Interviewer: The target is an endonuclease, possibly a single domain of it: MAVRHPGYREGTPVSGIDARFILSAIRRTHHRAAVVPELTIEDLDLPDTDEPTDMMFMPRAETPEGHKYSRRIDALMFDSLIRTAIEIKVSKADFMRDTYWKRRAWLKVVHRFVYVVPEGLDVMAPHPCGLWTVNEAGIVTVAKKAVVSKTPEPLPQTVVSRLAYRAAGQSLDIPVTAGEEA

The starting design is this minibinder: KIKLTPAEKKFLKALVKKAAGSKFGKFAKKQLKRIDKSGTVEEARQIINQLPAKDQEAFEKLLRSR

Predicted complex (target, then binder):
Amino acid sequence: MAVRHPGYREGTPVSGIDARFILSAIRRTHHRAAVVPELTIEDLDLPDTDEPTDMMFMPRAETPEGHKYSRRIDALMFDSLIRTAIEIKVSKADFMRDTYWKRRAWLKVVHRFVYVVPEGLDVMAPHPCGLWTVNEAGIVTVAKKAVVSKTPEPLPQTVVSRLAYRAAGQSLDIPVTAGEEA
Amino acid sequence: KIKLTPAEKKFLKALVKKAAGSKFGKFAKKQLKRIDKSGTVEEARQIINQLPAKDQEAFEKLLRSR
């Protein structure tokens, strides 16, 4: 019998569902897949505006074609011939800050894009993204199936190179000739 | 919270009307009632995000043009 002692209030509910817990649950559930964490893709955004309207959406570099942005995802999952982009959100506020512009570049190069959240979070994944939930037991449930893109664009060479350096156990620490970065 | 302009509300309503009769039409109608009261960008995104990517992009471009 779990007895509350006199004079004590019941403690704060235990919360253990953070991004690390979710990633572990995904790897356990998809144990035959390769789940590569922390990847970034370059996104060329057409110059619809000269200045960002949001401090978090700032241009990184200029090209003749438009503004270049770095878009990070929490993991890229490889299962057979299917690439799934995985974005982990542990709060509703963080989920609601995600916009089309942040997901656009990854959507082009993956078969599926899924948001993974703690069970009970009151959110709806944007089309065509799926939604997976993870409970405190680490059980992954498909709450909304992603719409599969059958013919995604190839992964950009920069993403392939990052995957290759990680696989080889090497740092990307090649000297920059003439003071320019590649 | 960022409020929608009247033009942005009109644009959203037009997009939702275009999607009427689809699997999202009933959901979108229900959410439009909330927008008429408070009309925030966050609330509009909840509706827009259930539409095809083309419509999502169109709305987000409209927001950028403020």
């Amino acid at each position: 019998m779990a007895v509350r002692h006199p004079g004590y209030r019941e403690g704060t509910p235990v919360s253990g569902i953070d991004a690390r817990f979710i990633l572990s649950a995904i790897r356990r559930t998809h144990h035959r897949a390769a789940v590569v964490p922390e990847l970034t893709i370059e996104d060329l955004d057409l110059p619809d505006t000269d200045e960002p309207t949001d401090m978090m959406f700032m241009p990184r570099a200029e090209t003749p074609e438009g503004h270049k942005y770095s878009r990070r995802i929490d993991a890229l999952m490889f299962d057979s011939l299917i690439r799934t982009a995985i974005e982990i959100k542990v709060s509703k506020a963080d989920f609601m800050r995600d916009t089309y512009w942040k997901r656009r570049a990854w959507l082009k190069v993956v078969h599926r894009f899924v948001y993974v959240v703690p069970e009970g979070l009151d959110v709806m994944a944007p089309h065509p993204c799926g939604l997976w939930t993870v409970n405190e037991a680490g059980i992954v449930t498909v709450a909304k199936k992603a719409v599969v893109s059958k013919t995604p664009e190839p992964l950009p060479q920069t993403v392939v190179s990052r995957l290759a350096y990680r696989a080889a156990g090497q740092s990307l620490d090649i000297p920059v000739t003439a003071g320019e970065e590649a | 919270k960022i409020k929608l302009t009247p033009a942005e509300k009109k644009f959203l309503k037009a997009l939702v009307k275009k999607a009427a009769g689809s699997k999202f039409g009933k959901f979108a109608k229900k959410q439009l009632k909330r927008i008429d009261k408070s009309g925030t960008v966050e609330e509009a995104r909840q509706i827009i995000n259930q539409l095809p990517a083309k419509d999502q992009e169109a709305f987000e471009k409209l927001l950028r043009s403020r």

Designer: All structures and binding effects here are computational predictions, with no experimental measurements behind them.

Interviewer: What does N49->H do in the binder's third helix?

Designer: It is predicted to weaken binding greatly. N49 hydrogen-bonds to target R103, rests against target P126 and makes a backbone-to-backbone hydrogen bond with target H127. Histidine may fit this spot poorly, but the variant has no reliable pose to show how. The starting design remains the parent.

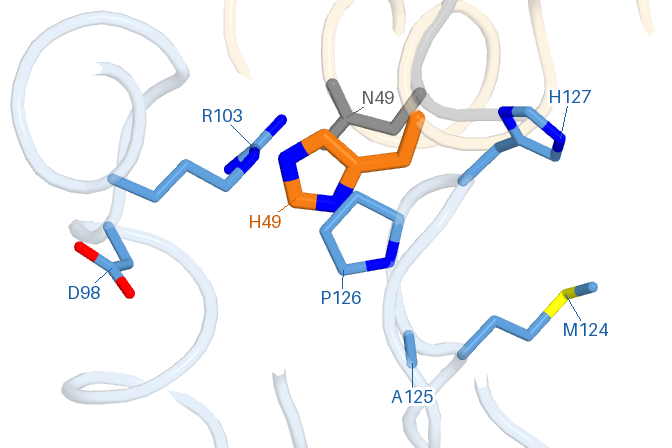
N49->H laid onto the parent's pose near target R103, P126 and H127, with the old side chain gray, the new one orange and target residues blue. Each close-up shows one of several predicted models, with close polar atoms joined by dashes; a bond that most other predictions lack is treated as absent in the text.

Interviewer: And R45->Y, in the same helix?

Designer: Predicted binding is far weaker, so arginine stays. R45 lies against target T99, and tyrosine replaces its flexible, charged chain with a rigid, neutral ring. The variant finds no convincing placement, which leaves the cause open.

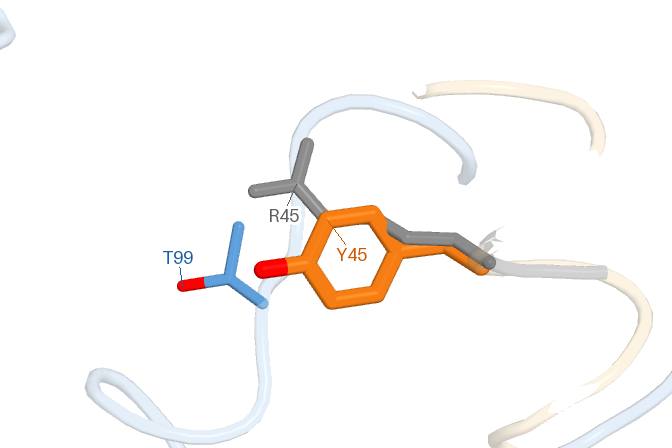
R45->Y laid onto the parent's pose beside target T99.

Interviewer: How about Q56->N, in the fourth helix?

Designer: That is predicted to weaken binding sharply, and it is dropped. Q56 touches target Y100 and hydrogen-bonds to target R103 and the backbone of target H127. Asparagine has the same amide on a chain one carbon shorter, so it plausibly falls short of those partners. Without a dependable pose, that remains an inference.

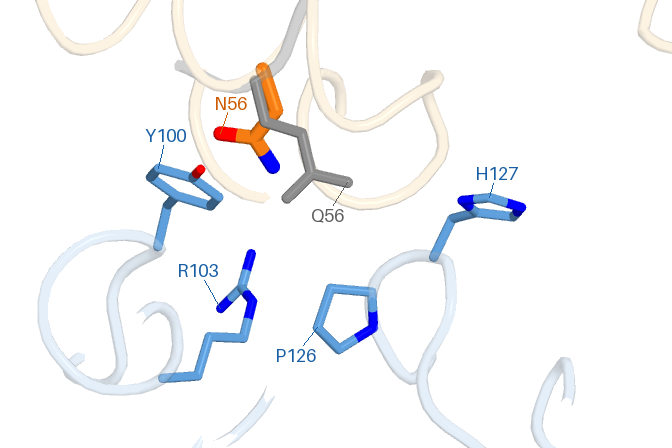
Q56->N laid onto the parent's pose among target Y100, R103 and H127.

Interviewer: What happens next door with E57->V?

Designer: Binding is predicted to weaken severely, so the parent stands. E57 sits against the target's Y100 and W101 and forms a salt bridge with its R104. Valine cannot pair with that positive charge, and its branching near the backbone suits helices poorly. Either could matter, as no trustworthy pose emerges.

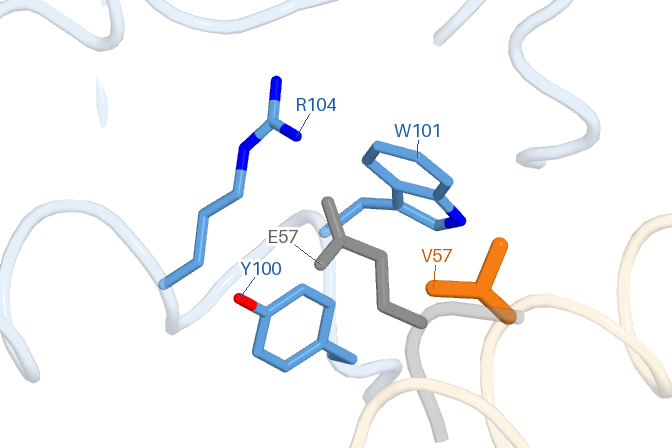
E57->V with target Y100, W101 and R104.

Interviewer: And A53->L, also in the fourth helix?

Designer: This substitution is predicted to strengthen binding, and the variant becomes the parent. Alanine only grazes target Y100 and H127, whereas leucine settles against target Y100 and P128, probably filling a hydrophobic space that a methyl group leaves open. Elsewhere, binder F24 meets target H127, while binder Q56 and E57 lose their packing against target Y100 and W101, respectively.

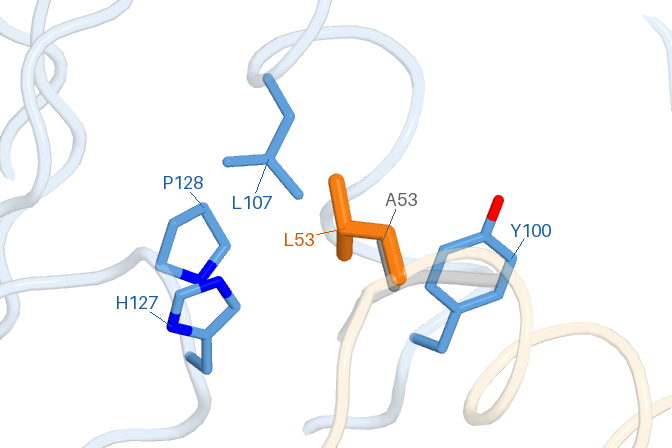
A53->L with target Y100, L107, H127 and P128.

Interviewer: How does R45->Y fare with L53 in place?

Designer: It is again predicted to weaken binding greatly and is set aside. Tyrosine leans on target T99, which arginine only brushes in this parent. Binder Q56 regains target Y100, and binder E60 hydrogen-bonds to the backbone of target Y100 and W101, though binder K61 leaves that tryptophan. These contacts don't explain so large a loss.

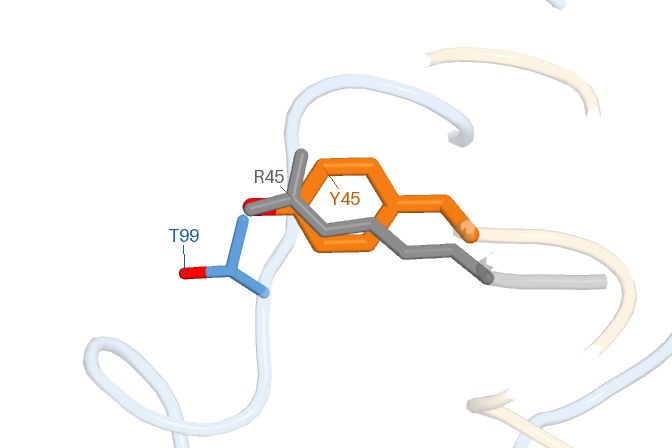
R45->Y beside target T99.

Interviewer: What about R64->Y, near the end of the fourth helix?

Designer: Predicted binding is about the same, so the parent is retained. Arginine makes a salt bridge with target D45 and touches target W101. Tyrosine instead lies against the target's P47, T49 and M58, so new packing may roughly offset what is lost.

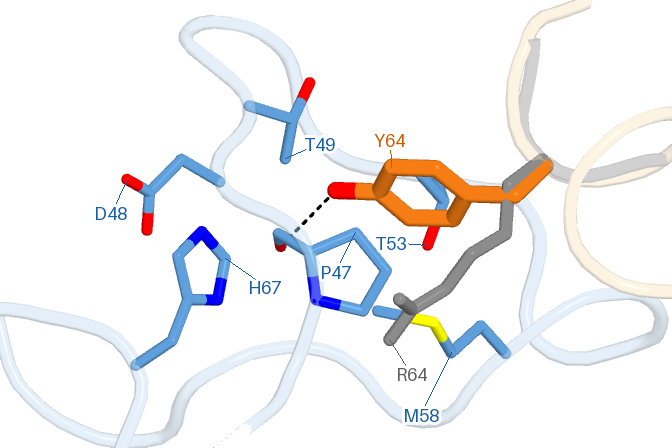
R64->Y near target P47, T49 and M58, with the parent laid onto the variant's pose.

Interviewer: And S38->I, in the loop before the third helix?

Designer: The variant is predicted to bind more strongly and takes over as the parent, carrying both L53 and I38. Neither serine nor isoleucine has a lasting contact with the target. Binder Q56 recovers its packing against target Y100, and binder F27 loses target M124. An indirect effect on the binder's shape is possible, but the contacts don't establish one.

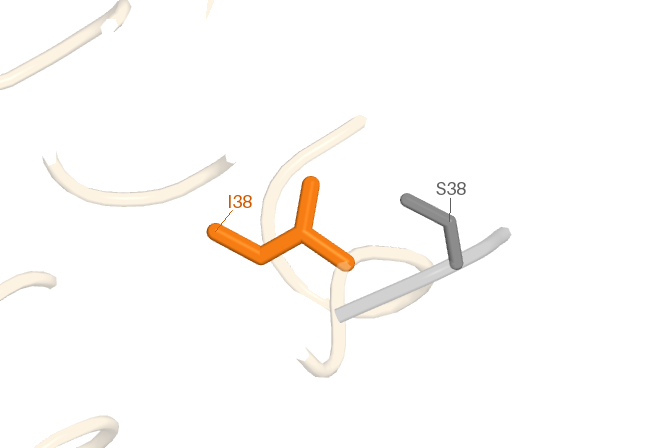
S38->I, with no target residue close enough to be drawn.

Interviewer: What does L53->Y do to this parent?

Designer: It is predicted to weaken binding, so leucine stays. Leucine now nestles among target Y100, L107 and P128. Tyrosine reaches the same residues, but binder Q56 loses its contact with target Y100. The broad, stiff ring may fit the space less comfortably.

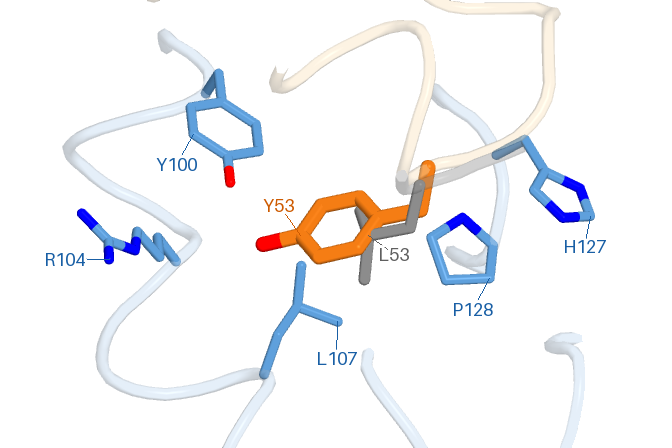
L53->Y among target Y100, L107 and P128.

Interviewer: And Q46->F, in the third helix?

Designer: Predicted binding hardly changes, and glutamine is kept. Q46 rests on target M96, while phenylalanine turns to target M124. Methionine is a good partner for an aromatic ring, but exchanging one methionine contact for another seems to add nothing.

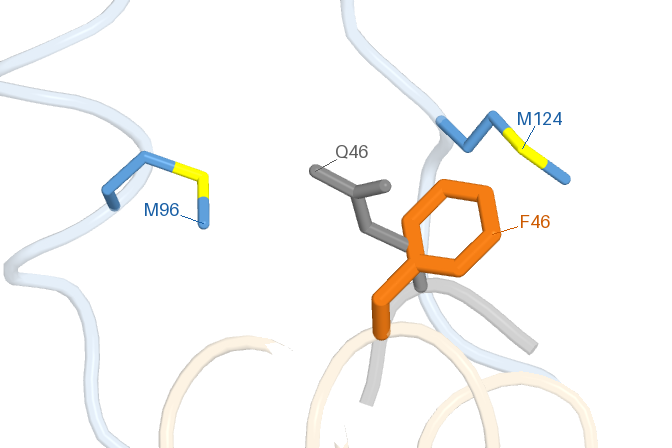
Q46->F with target M96 and M124.

Interviewer: What about L53->F?

Designer: The prediction is weaker binding, and the parent stands. Phenylalanine keeps leucine's contacts with target Y100, L107 and P128 and also reaches target R104. Since it lacks tyrosine's hydroxyl and still does worse than leucine, the ring's size or shape is the likelier problem. Touching more of the target need not mean fitting it better.

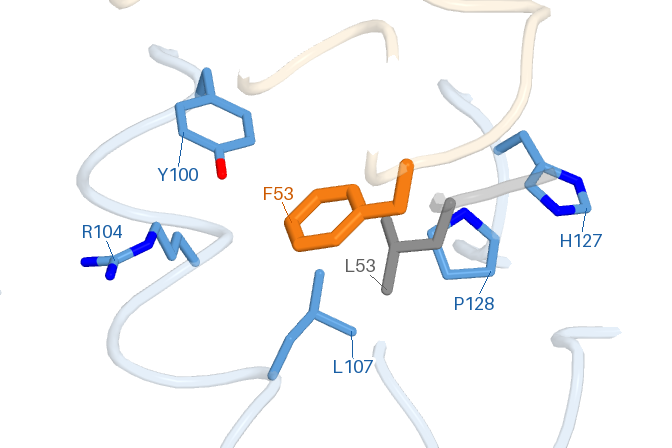
L53->F among target Y100, R104, L107 and P128.

Interviewer: How does E57->P fare?

Designer: It is predicted to weaken binding drastically and is discarded. Proline still touches target Y100, but glutamate's hydrogen bond to that tyrosine and its salt bridge with target R104 are gone. Like valine, proline both removes the charge and sits badly within a helix, so the two explanations cannot be separated.

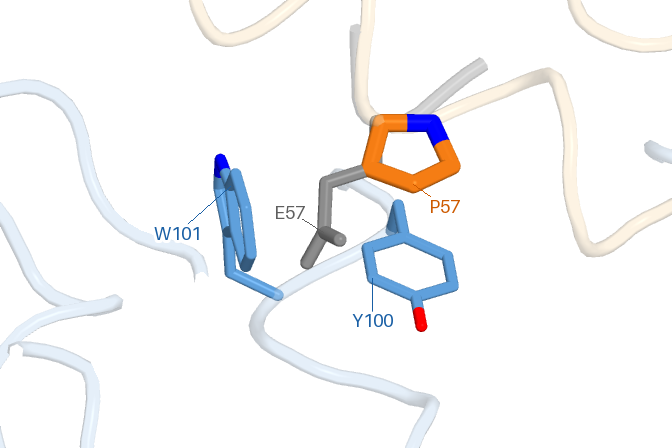
E57->P near target Y100 and W101, with the parent laid onto the variant's pose.

Interviewer: And R64->Y, now that I38 is present?

Designer: Once more, binding is predicted to stay much the same, and arginine remains. The contact moves from target W101 to target T49, and binder Q56 slips off target Y100. This position appears able to swap partners at little cost.

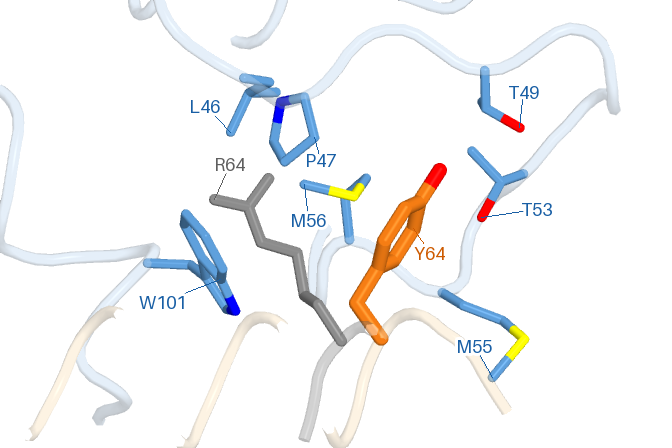
R64->Y with target residues including T49 and W101.

Interviewer: What does K61->R do in the fourth helix?

Designer: It leaves predicted binding essentially level, so it isn't adopted. Both long, positive side chains lie against target W101, which may be why they perform alike. Arginine also comes near the like charge of target R104, and binder Q56 loses target Y100, with no clear net penalty.

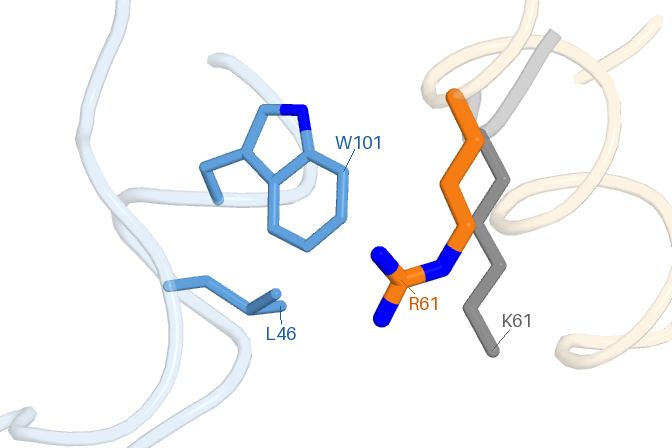
K61->R with target L46 and W101.

Interviewer: What about N49->I?

Designer: Binding is predicted to be much weaker, so asparagine stays. Isoleucine keeps the packing against target P126 and the backbone bond with target H127, but has no contact with target R103. Binder E57 also loses its hydrogen bond to target Y100. Losing hold of R103 may contribute, as may isoleucine's branching close to the helix backbone.

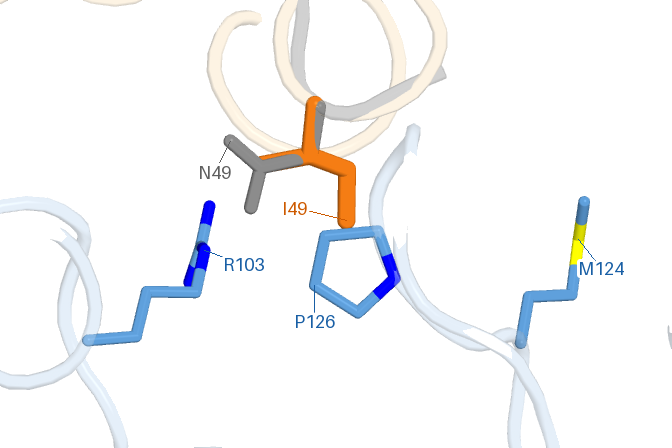
N49->I with target R103, M124 and P126.

Interviewer: And E60->I, in the fourth helix?

Designer: That is predicted to weaken binding and is not carried forward. Both side chains lie against target Y100 and W101. Binder R45 gains a hydrogen bond to the backbone of target D98, while binder K61 loses target W101. The branched isoleucine may disturb the helix or its neighbor's packing, so aromatic partners don't automatically call for a more hydrophobic residue.

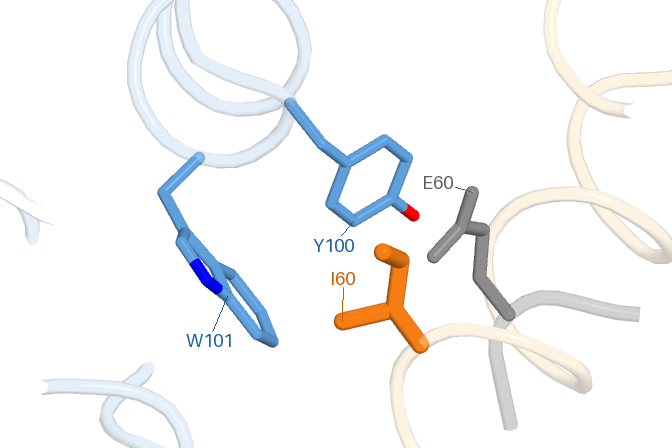
E60->I beside target Y100 and W101.

Interviewer: What happens with N49->W?

Designer: Predicted binding is roughly unchanged, and the parent is kept. Tryptophan preserves the contact with target P126 and the backbone bond with target H127, and packs against target R103 in place of hydrogen-bonding to it. Binder L53 loses target Y100, and binder Q56 loses its bond to R103. A large aromatic face against arginine may compensate, which suggests asparagine's side-chain hydrogen bond is replaceable. Histidine's smaller ring apparently could not do the same in the starting design.

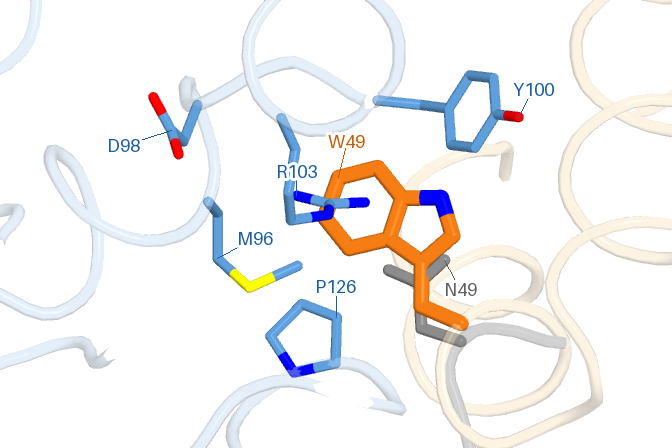
N49->W with target Y100, R103 and P126.

Interviewer: And E42->R, early in the third helix?

Designer: The charge reversal makes no clear difference to predicted binding and isn't retained. Glutamate skims target M96, while arginine lies more fully against it, and binder Q56 and E60 both lose their packing on target Y100. Charge seems to matter little beside this uncharged methionine.

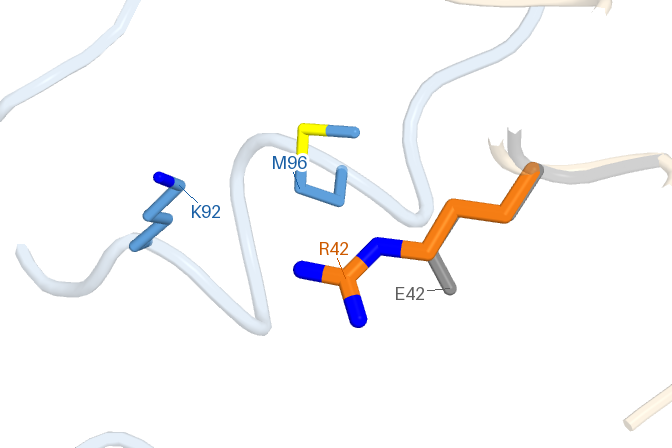
E42->R near target K92 and M96, with the parent laid onto the variant's pose.

Interviewer: Which design comes out best overall?

Designer: The one with S38->I/A53->L. It is predicted to bind more strongly than the starting design, and its interface is modelled with confidence. Its sequence is: KIKLTPAEKKFLKALVKKAAGSKFGKFAKKQLKRIDKIGTVEEARQIINQLPLKDQEAFEKLLRSR

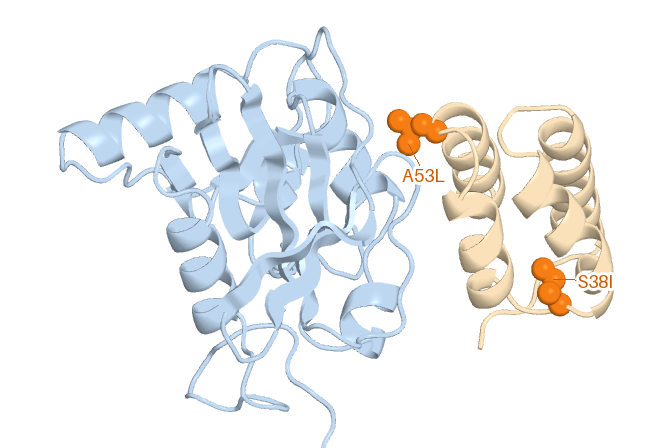
The whole final complex, with the target pale blue, the binder pale orange and the side chains changed by S38->I/A53->L as orange spheres.

Interviewer: What does this target want from a binder?

Designer: The predictions favor a binder whose third and fourth helices cover both the target's helical surface around Y100, W101, R103, R104 and L107 and its loop from M124 to P128. At binder position 53 they favor a medium-sized aliphatic side chain, with leucine against target Y100, L107 and P128. Alanine appears too small there, and aromatic rings fit less well.

Around that leucine, they favor polar residues of the right reach: binder Q56 linking target R103 to the H127 backbone, and binder E57 pairing with target R104 and Y100. Binder position 49 does best with asparagine or tryptophan, each engaging target R103 while keeping the backbone bond to target H127. Binder Q50 and F24 also hold that target loop, and binder E60 and K61 flank target W101.

Away from the center, the predictions favor I38 and R45 in the binder, for reasons the contacts leave unclear. Binder positions 42, 46, 61 and 64 tolerate the substitutions tried without benefiting from them. The changes to avoid in the binder are tyrosine at 45, histidine or isoleucine at 49, phenylalanine or tyrosine at 53, a shorter amide at 56, valine or proline at 57, and isoleucine at 60.